Side-chain changes in a minibinder against a Halobacteriales PilT domain protein

An aspartate on one of the target's helices is the most distinctive residue of this site, with binder tyrosines and an arginine converging on it. A neighbouring helix offers an acidic stretch and some hydrophobic surface. The target is a PilT domain protein from Halobacteriales, and the binder is a 70-residue helical miniprotein. Every structure and binding effect here is computed, not measured.

Target sequence: MSRALLDATALIAAADRDDADHQRGLEILRGIDYGELPDGVITNEALLETLNFVEERKGHDRAVDLLDRFVQGAHFELQYNPKKNFGLGRSLFRGYPGLNFGDSMQTAFMESENIEYIYSFDDDFDSIDGVTRLNSAVNPY

Starting binder: DFDDYTEEEIAERQPHYLRNLRSKSNRLNDEELRERLLSLIEEAEGMPNKEFRRVVASLLDIAQAAREAQ

The predicted pose of the binder on its target:
Amino acid sequence: MSRALLDATALIAAADRDDADHQRGLEILRGIDYGELPDGVITNEALLETLNFVEERKGHDRAVDLLDRFVQGAHFELQYNPKKNFGLGRSLFRGYPGLNFGDSMQTAFMESENIEYIYSFDDDFDSIDGVTRLNSAVNPY
Amino acid sequence: DFDDYTEEEIAERQPHYLRNLRSKSNRLNDEELRERLLSLIEEAEGMPNKEFRRVVASLLDIAQAAREAQ
Repeated sequence: MSRALLDATALIAAADRDDADHQRGLEILRGIDYGELPDGVITNEALLETLNFVEERKGHDRAVDLLDRFVQGAHFELQYNPKKNFGLGRSLFRGYPGLNFGDSMQTAFMESENIEYIYSFDDDFDSIDGVTRLNSAVNPY
Repeated sequence: DFDDYTEEEIAERQPHYLRNLRSKSNRLNDEELRERLLSLIEEAEGMPNKEFRRVVASLLDIAQAAREAQ
């Protein structure tokens, strides 16, 4: 099954009408939910950042509504990043000054799962060997 | 403001979400839990749309946790 990660920037953009990337974020989420794009993998790092952001800006009920959309869809995969990736995540964080720790852990997950693609509006992913960032609702497969 | 689907799109998608829930429930080895989940799905179909959607998501989480325990 074809898979791509969903970064918090894509999820937040879809959730926030005022985000400059709102329309593209919506198109990505809809494309995944409708099965037109690869299955969307949301790790605990992306989920944490997204839900905390939405809760702070829009309230708890709105954050729960967003979580429920990811849980309901057959084409979203909520994944806990396993302990085995922690060492590589720390090494990536040391080695890539532009990556925050969450992004480093997501990158480690992608390597472990052999996932090449990430939907993200964060161009810091562009510097990482083996990672291809998608900033629109394109199906790379 | 935060509405990634129109009410028409939500209505179109709900059968797919229910199919996902029924599929995951039917894969459970625990017969009592499986039958309870299927019964709760039937009861929820009469709820207002927002309440129904939240119930469906909650039941999916229960089914997923049970599958992981198998």

That aspartate is target D33, contacted by Y5 in the binder's N-terminal loop and by R13 and Y17 in its helix 1. Binder helix 3 lies along the target from D61 to Q72. Changes always refer to binder positions, and each mutant is built on and compared with the running best, initially the starting binder.

The first mutant combines N to R at position 20 with K to E at position 50, and is predicted to bind more loosely. Binder N20, in helix 1, hydrogen bonds to the backbone of target Q72 and rests against A74, while binder K50, in helix 3, forms salt bridges with target D61 and D65. The mutant has no reliable pose. A glutamate facing aspartates would plausibly be repelled, but the two changes cannot be separated.

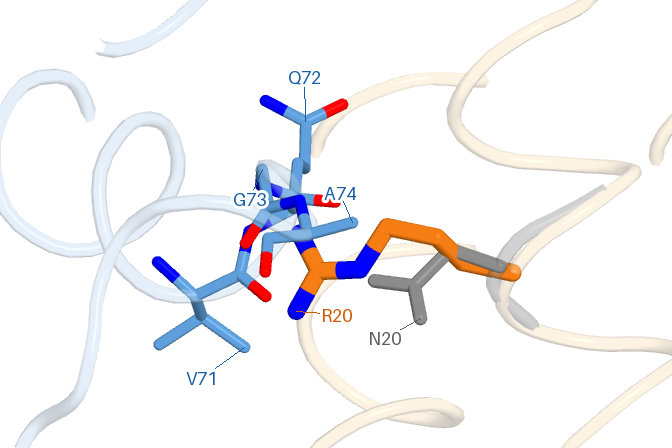
N to R at position 20, overlaid on the earlier pose near target V71, Q72, G73 and A74, with the old side chain gray, the new one orange and target residues blue. Each close-up shows one of several predicted models, with close polar atoms joined by dashes; only those that persist from model to model count as bonds in the text.

Should Y to A at position 17 be adopted, the target is expected to be held more weakly. This helix 1 tyrosine hydrogen bonds to target D33 and lies against D33, Q72 and G73, spanning both sides of the site. Alanine has neither the hydroxyl nor the reach, which may be why the model cannot place the mutant with confidence.

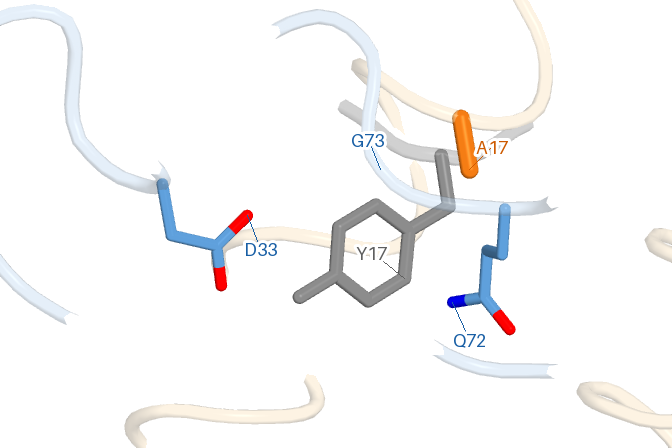
Y to A at position 17, with target D33, Q72 and G73.

Per the model, F to W at position 2 with V to Q at position 56 probably lowers affinity. Binder F2 nestles against target A15, R62 and L66, whereas binder V56 only grazes target Q72. No trustworthy complex emerges. The larger indole may fit poorly, though the glutamine could share the blame.

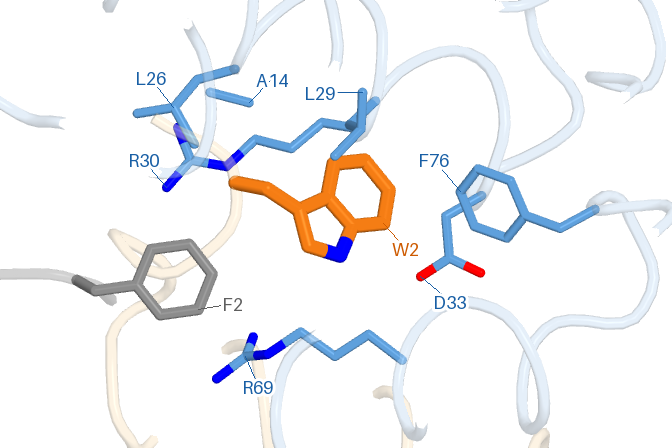
F to W at position 2, overlaid on the earlier pose among target residues including A14, L26, L29 and R69.

According to the structural model, R to S at position 53 greatly increases binding. The helix 3 arginine only brushes target Q72, the serine only brushes D68 and Q72, and binder D4 loses its packing against target R69. These contacts do not explain the gain, although a long side chain may simply be awkward so close to the target helix. S53 is carried forward in the new running best.

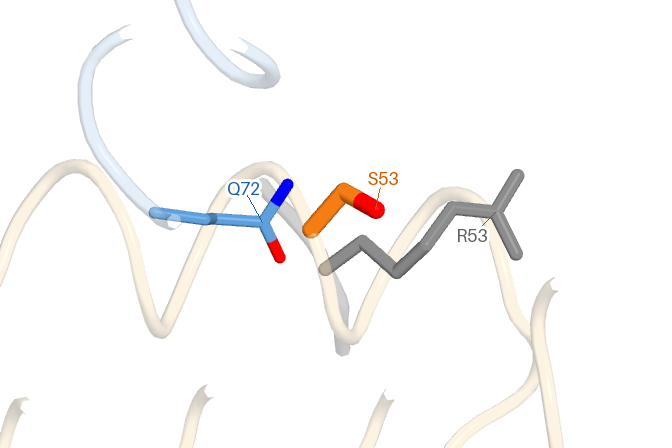
R to S at position 53, with target Q72.

When introduced into this binder, A to H at position 57 is predicted to impair binding severely. The alanine sits against target D68 and V71, where helix 3 meets the target helix. The mutant cannot be placed reliably, and my inference is that a space suited to a methyl group cannot take a ring.

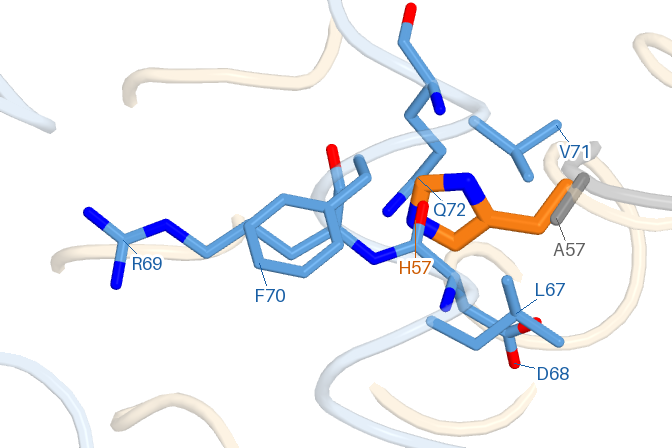
A to H at position 57, overlaid on the earlier pose beside target L67 through Q72.

Scoring E to Q at position 12 together with A to L at position 57 suggests far poorer binding. Binder E12 hardly reaches target Y34, so suspicion falls on the leucine, which replaces the alanine against target D68 and V71. There is no dependable pose and the leucine is not tested alone, but crowding would fit both this result and the histidine one.

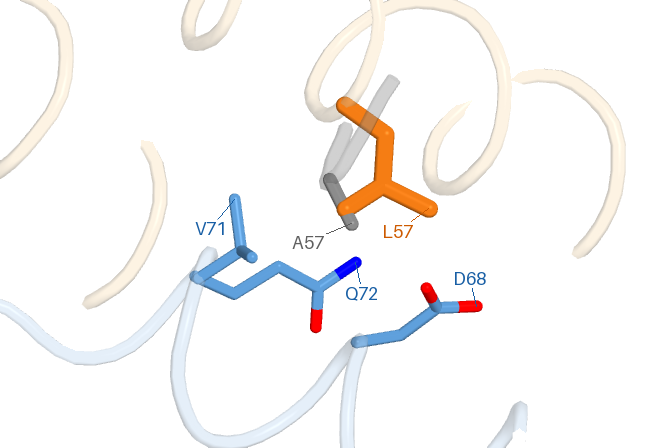
A to L at position 57, with target D68, V71 and Q72.

As for K to L at position 50, the prediction is much looser binding. In the running best the lysine pairs with target D65, while leucine finds no lasting contact. Elsewhere, binder Y17 loses its hydrogen bond to target D33, and the N-terminal loop trades packing on target A15 and L26 for polar contacts with A14 and R17. The acidic stretch appears to need a positive partner here, consistent with the earlier mutant carrying glutamate.

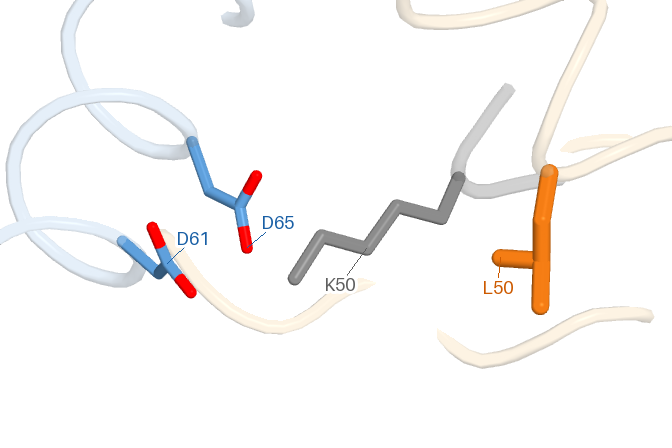
K to L at position 50, with target D61 and D65.

Should R to P at position 54 and L to A at position 60 be adopted, the modelled hold on the target becomes far weaker. Binder R54 bridges to target D65 and D68 and leans on V64, and binder L60 covers target V71 and Q72. The mutant gives no convincing pose. Proline removes the charge and may distort helix 3, while alanine gives up hydrophobic surface, so either could be responsible.

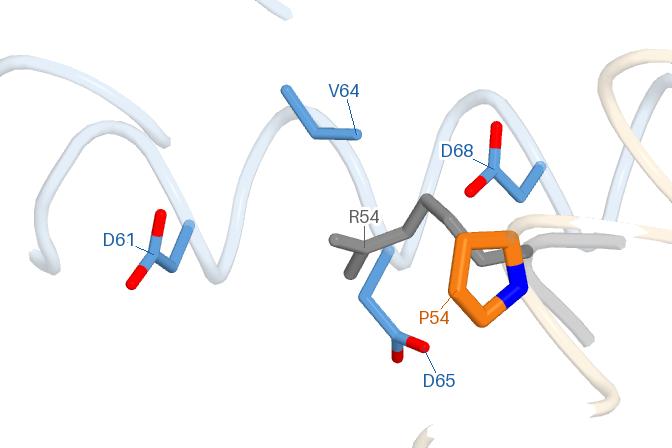
R to P at position 54, with target D61, V64, D65 and D68.

Per the model, N to D at position 20 probably lowers affinity a great deal. The asparagine hydrogen bonds to the backbone of target Q72, and with aspartate the binding mode becomes uncertain. The two are nearly the same shape, so chemistry is the likely cause: an amide can donate a hydrogen bond to a backbone carbonyl, and a carboxylate cannot.

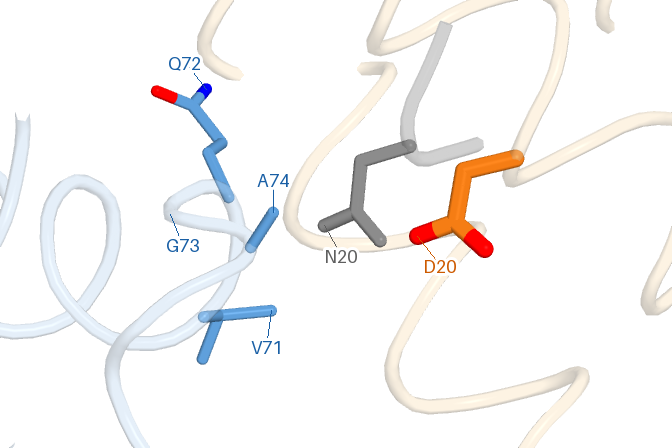
N to D at position 20, with target V71, Q72, G73 and A74.

According to the structural model, N to F at position 20 sharply decreases binding. Phenylalanine cannot reproduce the hydrogen bond to target Q72 and brings much more bulk toward A74, and no credible pose results. Taken with the aspartate and arginine mutants, this suggests a position suited to a small, neutral donor.

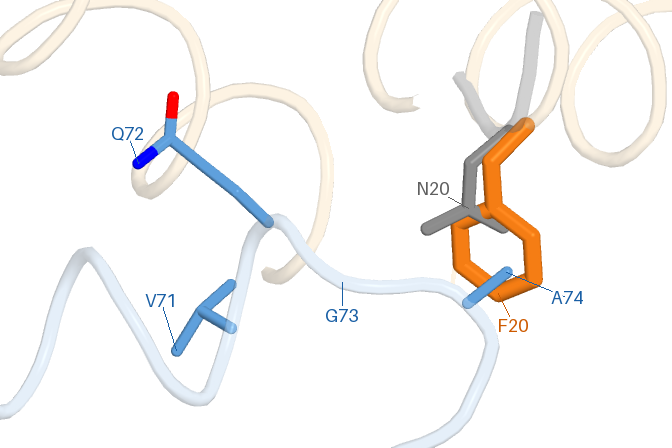
N to F at position 20, overlaid on the earlier pose near target V71, Q72, G73 and A74.

When introduced together, Y to Q at position 17 and S to N at position 53 badly impair predicted binding. The tyrosine's contacts with target D33, Q72 and G73 are at stake, as is the serine's light touch on D68 and Q72. Glutamine is polar but lacks the ring, and asparagine adds bulk where shortening has helped. With no firm pose and two changes, neither explanation is established.

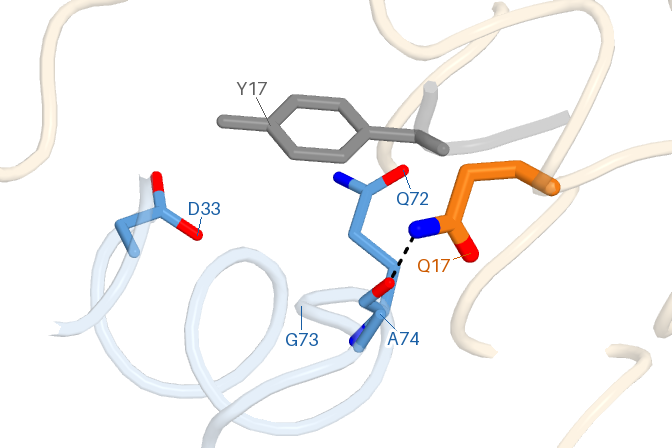
Y to Q at position 17, with target D33, Q72, G73 and A74.

Scoring D to M at position 1 with I to K at position 10 suggests better binding. The aspartate lies against target R17, whereas the methionine lies against target R69, whose long side chain can offer a nonpolar surface. Position 10, in helix 1, has no stable target contact either way, but neighbouring binder E9 gains a hydrogen bond to target Y34. The credit belongs to the pair, and both changes enter the running best.

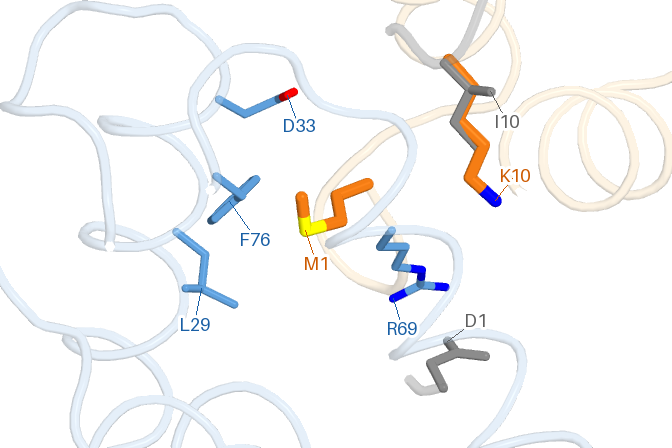
D to M at position 1 and I to K at position 10, with the old binder overlaid on the new pose and target L29, D33, R69 and F76 drawn.

With R to A at position 27, the mutant is predicted to bind about as well as the running best. Neither side chain at this helix 1 position keeps contact with the target. Binder K50 and R54 pick up salt bridges to target D61 without evident benefit, and the change is not kept.

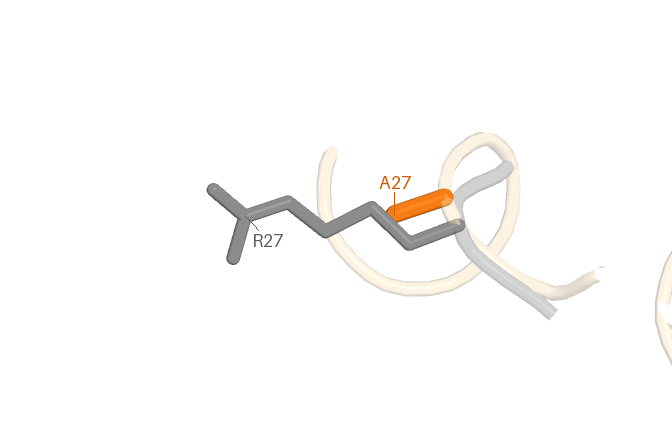
R to A at position 27, with no target residue near enough to draw.

Should F to V at position 2 be adopted, expect a weaker hold on the target. In the current running best, the phenylalanine sits among target A14, L26, L29, L66 and R69, a largely hydrophobic pocket. Valine makes no persistent contact, presumably because it is too short. Binder E9 also loses its bond to target Y34, and new bridges from binder K50 and R54 to target D61 do not compensate.

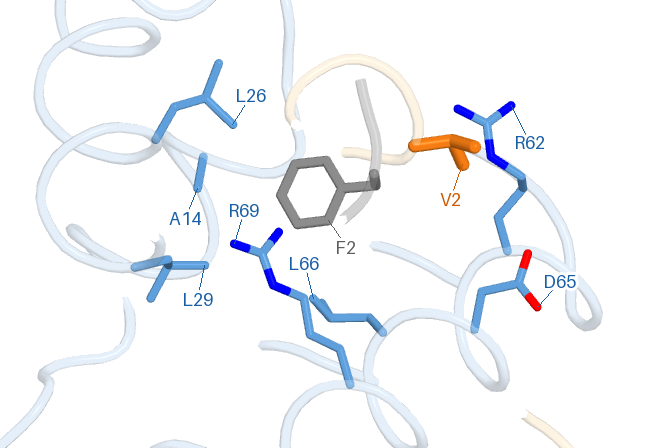
F to V at position 2, among target residues including A14, L26, L29, L66 and R69.

Per the model, Y to E at position 5 probably lowers affinity. The loop tyrosine rests on target R30 and Y34 and hydrogen bonds to D33, while glutamate instead forms salt bridges with target R30 and R69. Other polar contacts appear nearby, but binder D4 loses its packing on target L26 and binder E9 its bond to target Y34. The ring and hydroxyl seem to be worth more than the new charge pairs.

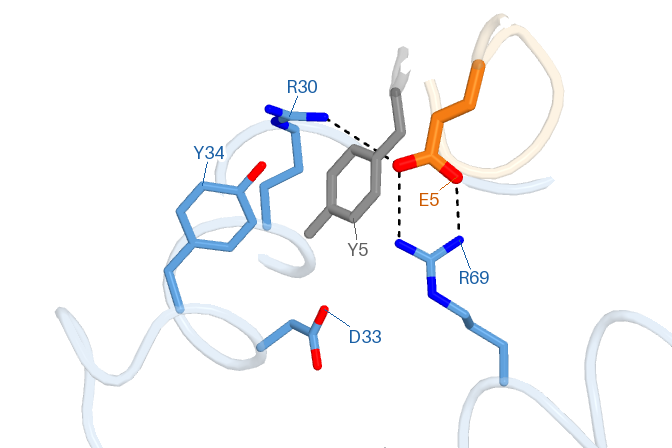
Y to E at position 5, with target R30, D33, Y34 and R69.

According to the structural model, I to A at position 41 increases binding. This position is in helix 2, and neither residue engages the target. Binder K50 and R54 gain bridges to target D61, but these also appear in the position 27 and valine mutants, which bring no improvement, so they cannot explain the gain alone. An effect on how the binder's helices settle together is possible. A41 joins the running best.

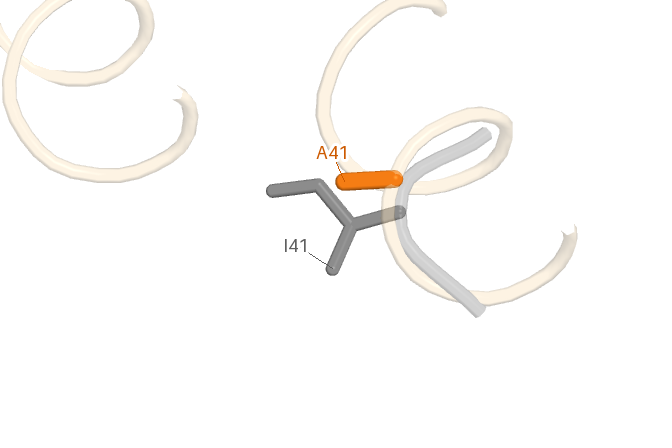
I to A at position 41, with no target residue near enough to draw.

When introduced into this binder, E to A at position 42 has essentially no effect on computed binding. This helix 2 position makes no sustained target contact before or after, and the glutamate stays. The benefit of alanine next door evidently does not extend here.

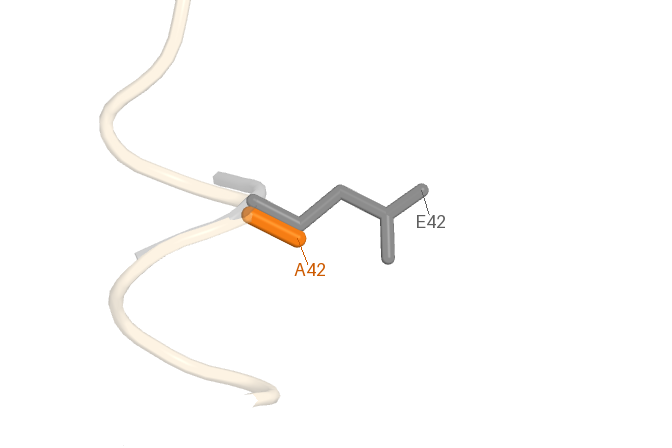
E to A at position 42, with no target residue near enough to draw.

Scoring E to Q at position 9 with S to G at position 58 suggests roughly unchanged binding. Binder E9 has a salt bridge to target R30 and a hydrogen bond to Y34, whereas glutamine merely skims R30. Position 58 holds no target contact in either form. Unless the changes offset each other, those polar contacts contribute little, perhaps because water competes for them. Neither change is kept.

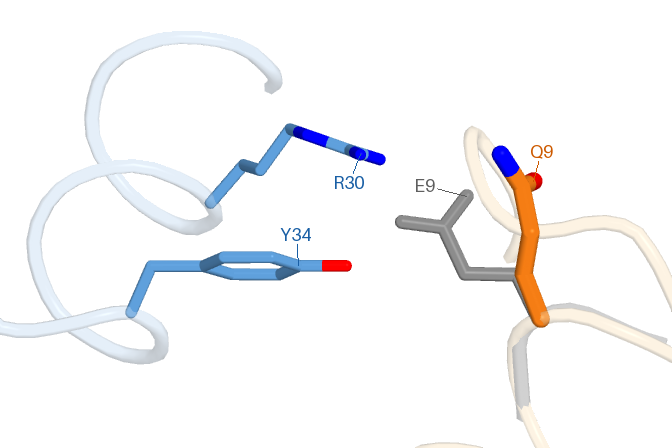
E to Q at position 9, with target R30 and Y34.

As for R to Y at position 54, the mutant is predicted to bind far more loosely. The arginine pairs with target D61, D65 and D68 and lies against V64, while tyrosine only just reaches D68. Binder K50 also loses its salt bridges and binder Y5 its packing on target Y34, although binder D3 gains a bridge to target R62. A long, positive side chain seems necessary to anchor helix 3 on the acidic stretch.

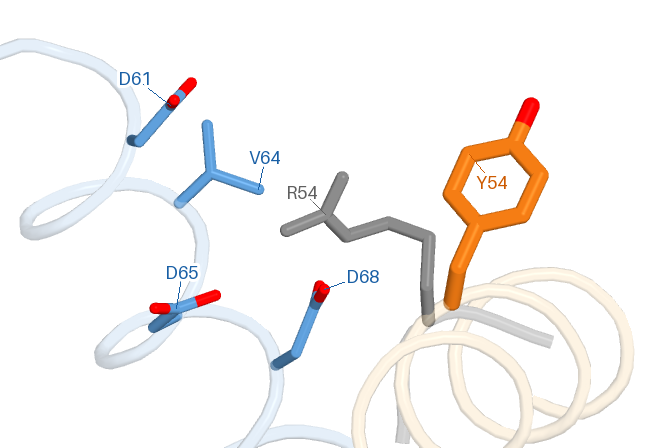
R to Y at position 54, with target D61, V64, D65 and D68.

The best design overall carries D to M at position 1, I to K at position 10, I to A at position 41 and R to S at position 53. It is predicted to bind far better than the start, with a confidently modelled interface in which binder S53 hydrogen bonds to target Q72 and binder M1 now rests on target R62.

Final binder: MFDDYTEEEKAERQPHYLRNLRSKSNRLNDEELRERLLSLAEEAEGMPNKEFSRVVASLLDIAQAAREAQ

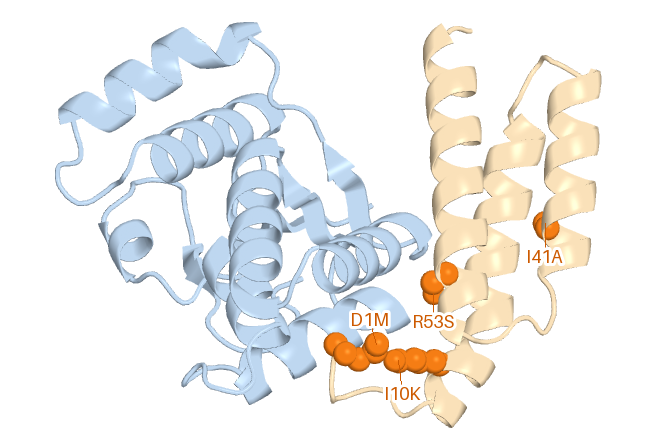
The whole final complex, with the target pale blue, the binder pale orange and the side chains that differ from the start as orange spheres.

Against this target, the predictions favor positive side chains at binder positions 50 and 54, facing target D61, D65 and D68, with small residues nearby: serine at 53 and alanine at 57. They favor tyrosines at binder positions 5 and 17 around target D33, asparagine at 20 for the backbone of target Q72, and phenylalanine at 2 for the hydrophobic pocket. Binder R13 and L60 also sit in the interface, though neither is tested alone. Alanine at 41 and the pairing of methionine at 1 with lysine at 10 are favored for less clear reasons.

The predictions argue against bulk at binder position 57, arginine at 53, loss of the charge at 50 or 54, an acid or a large ring at 20, and smaller nonaromatic residues at 2, 5 or 17. They also caution against judging a mutant by added salt bridges, which turn up here in better, unchanged and worse designs alike.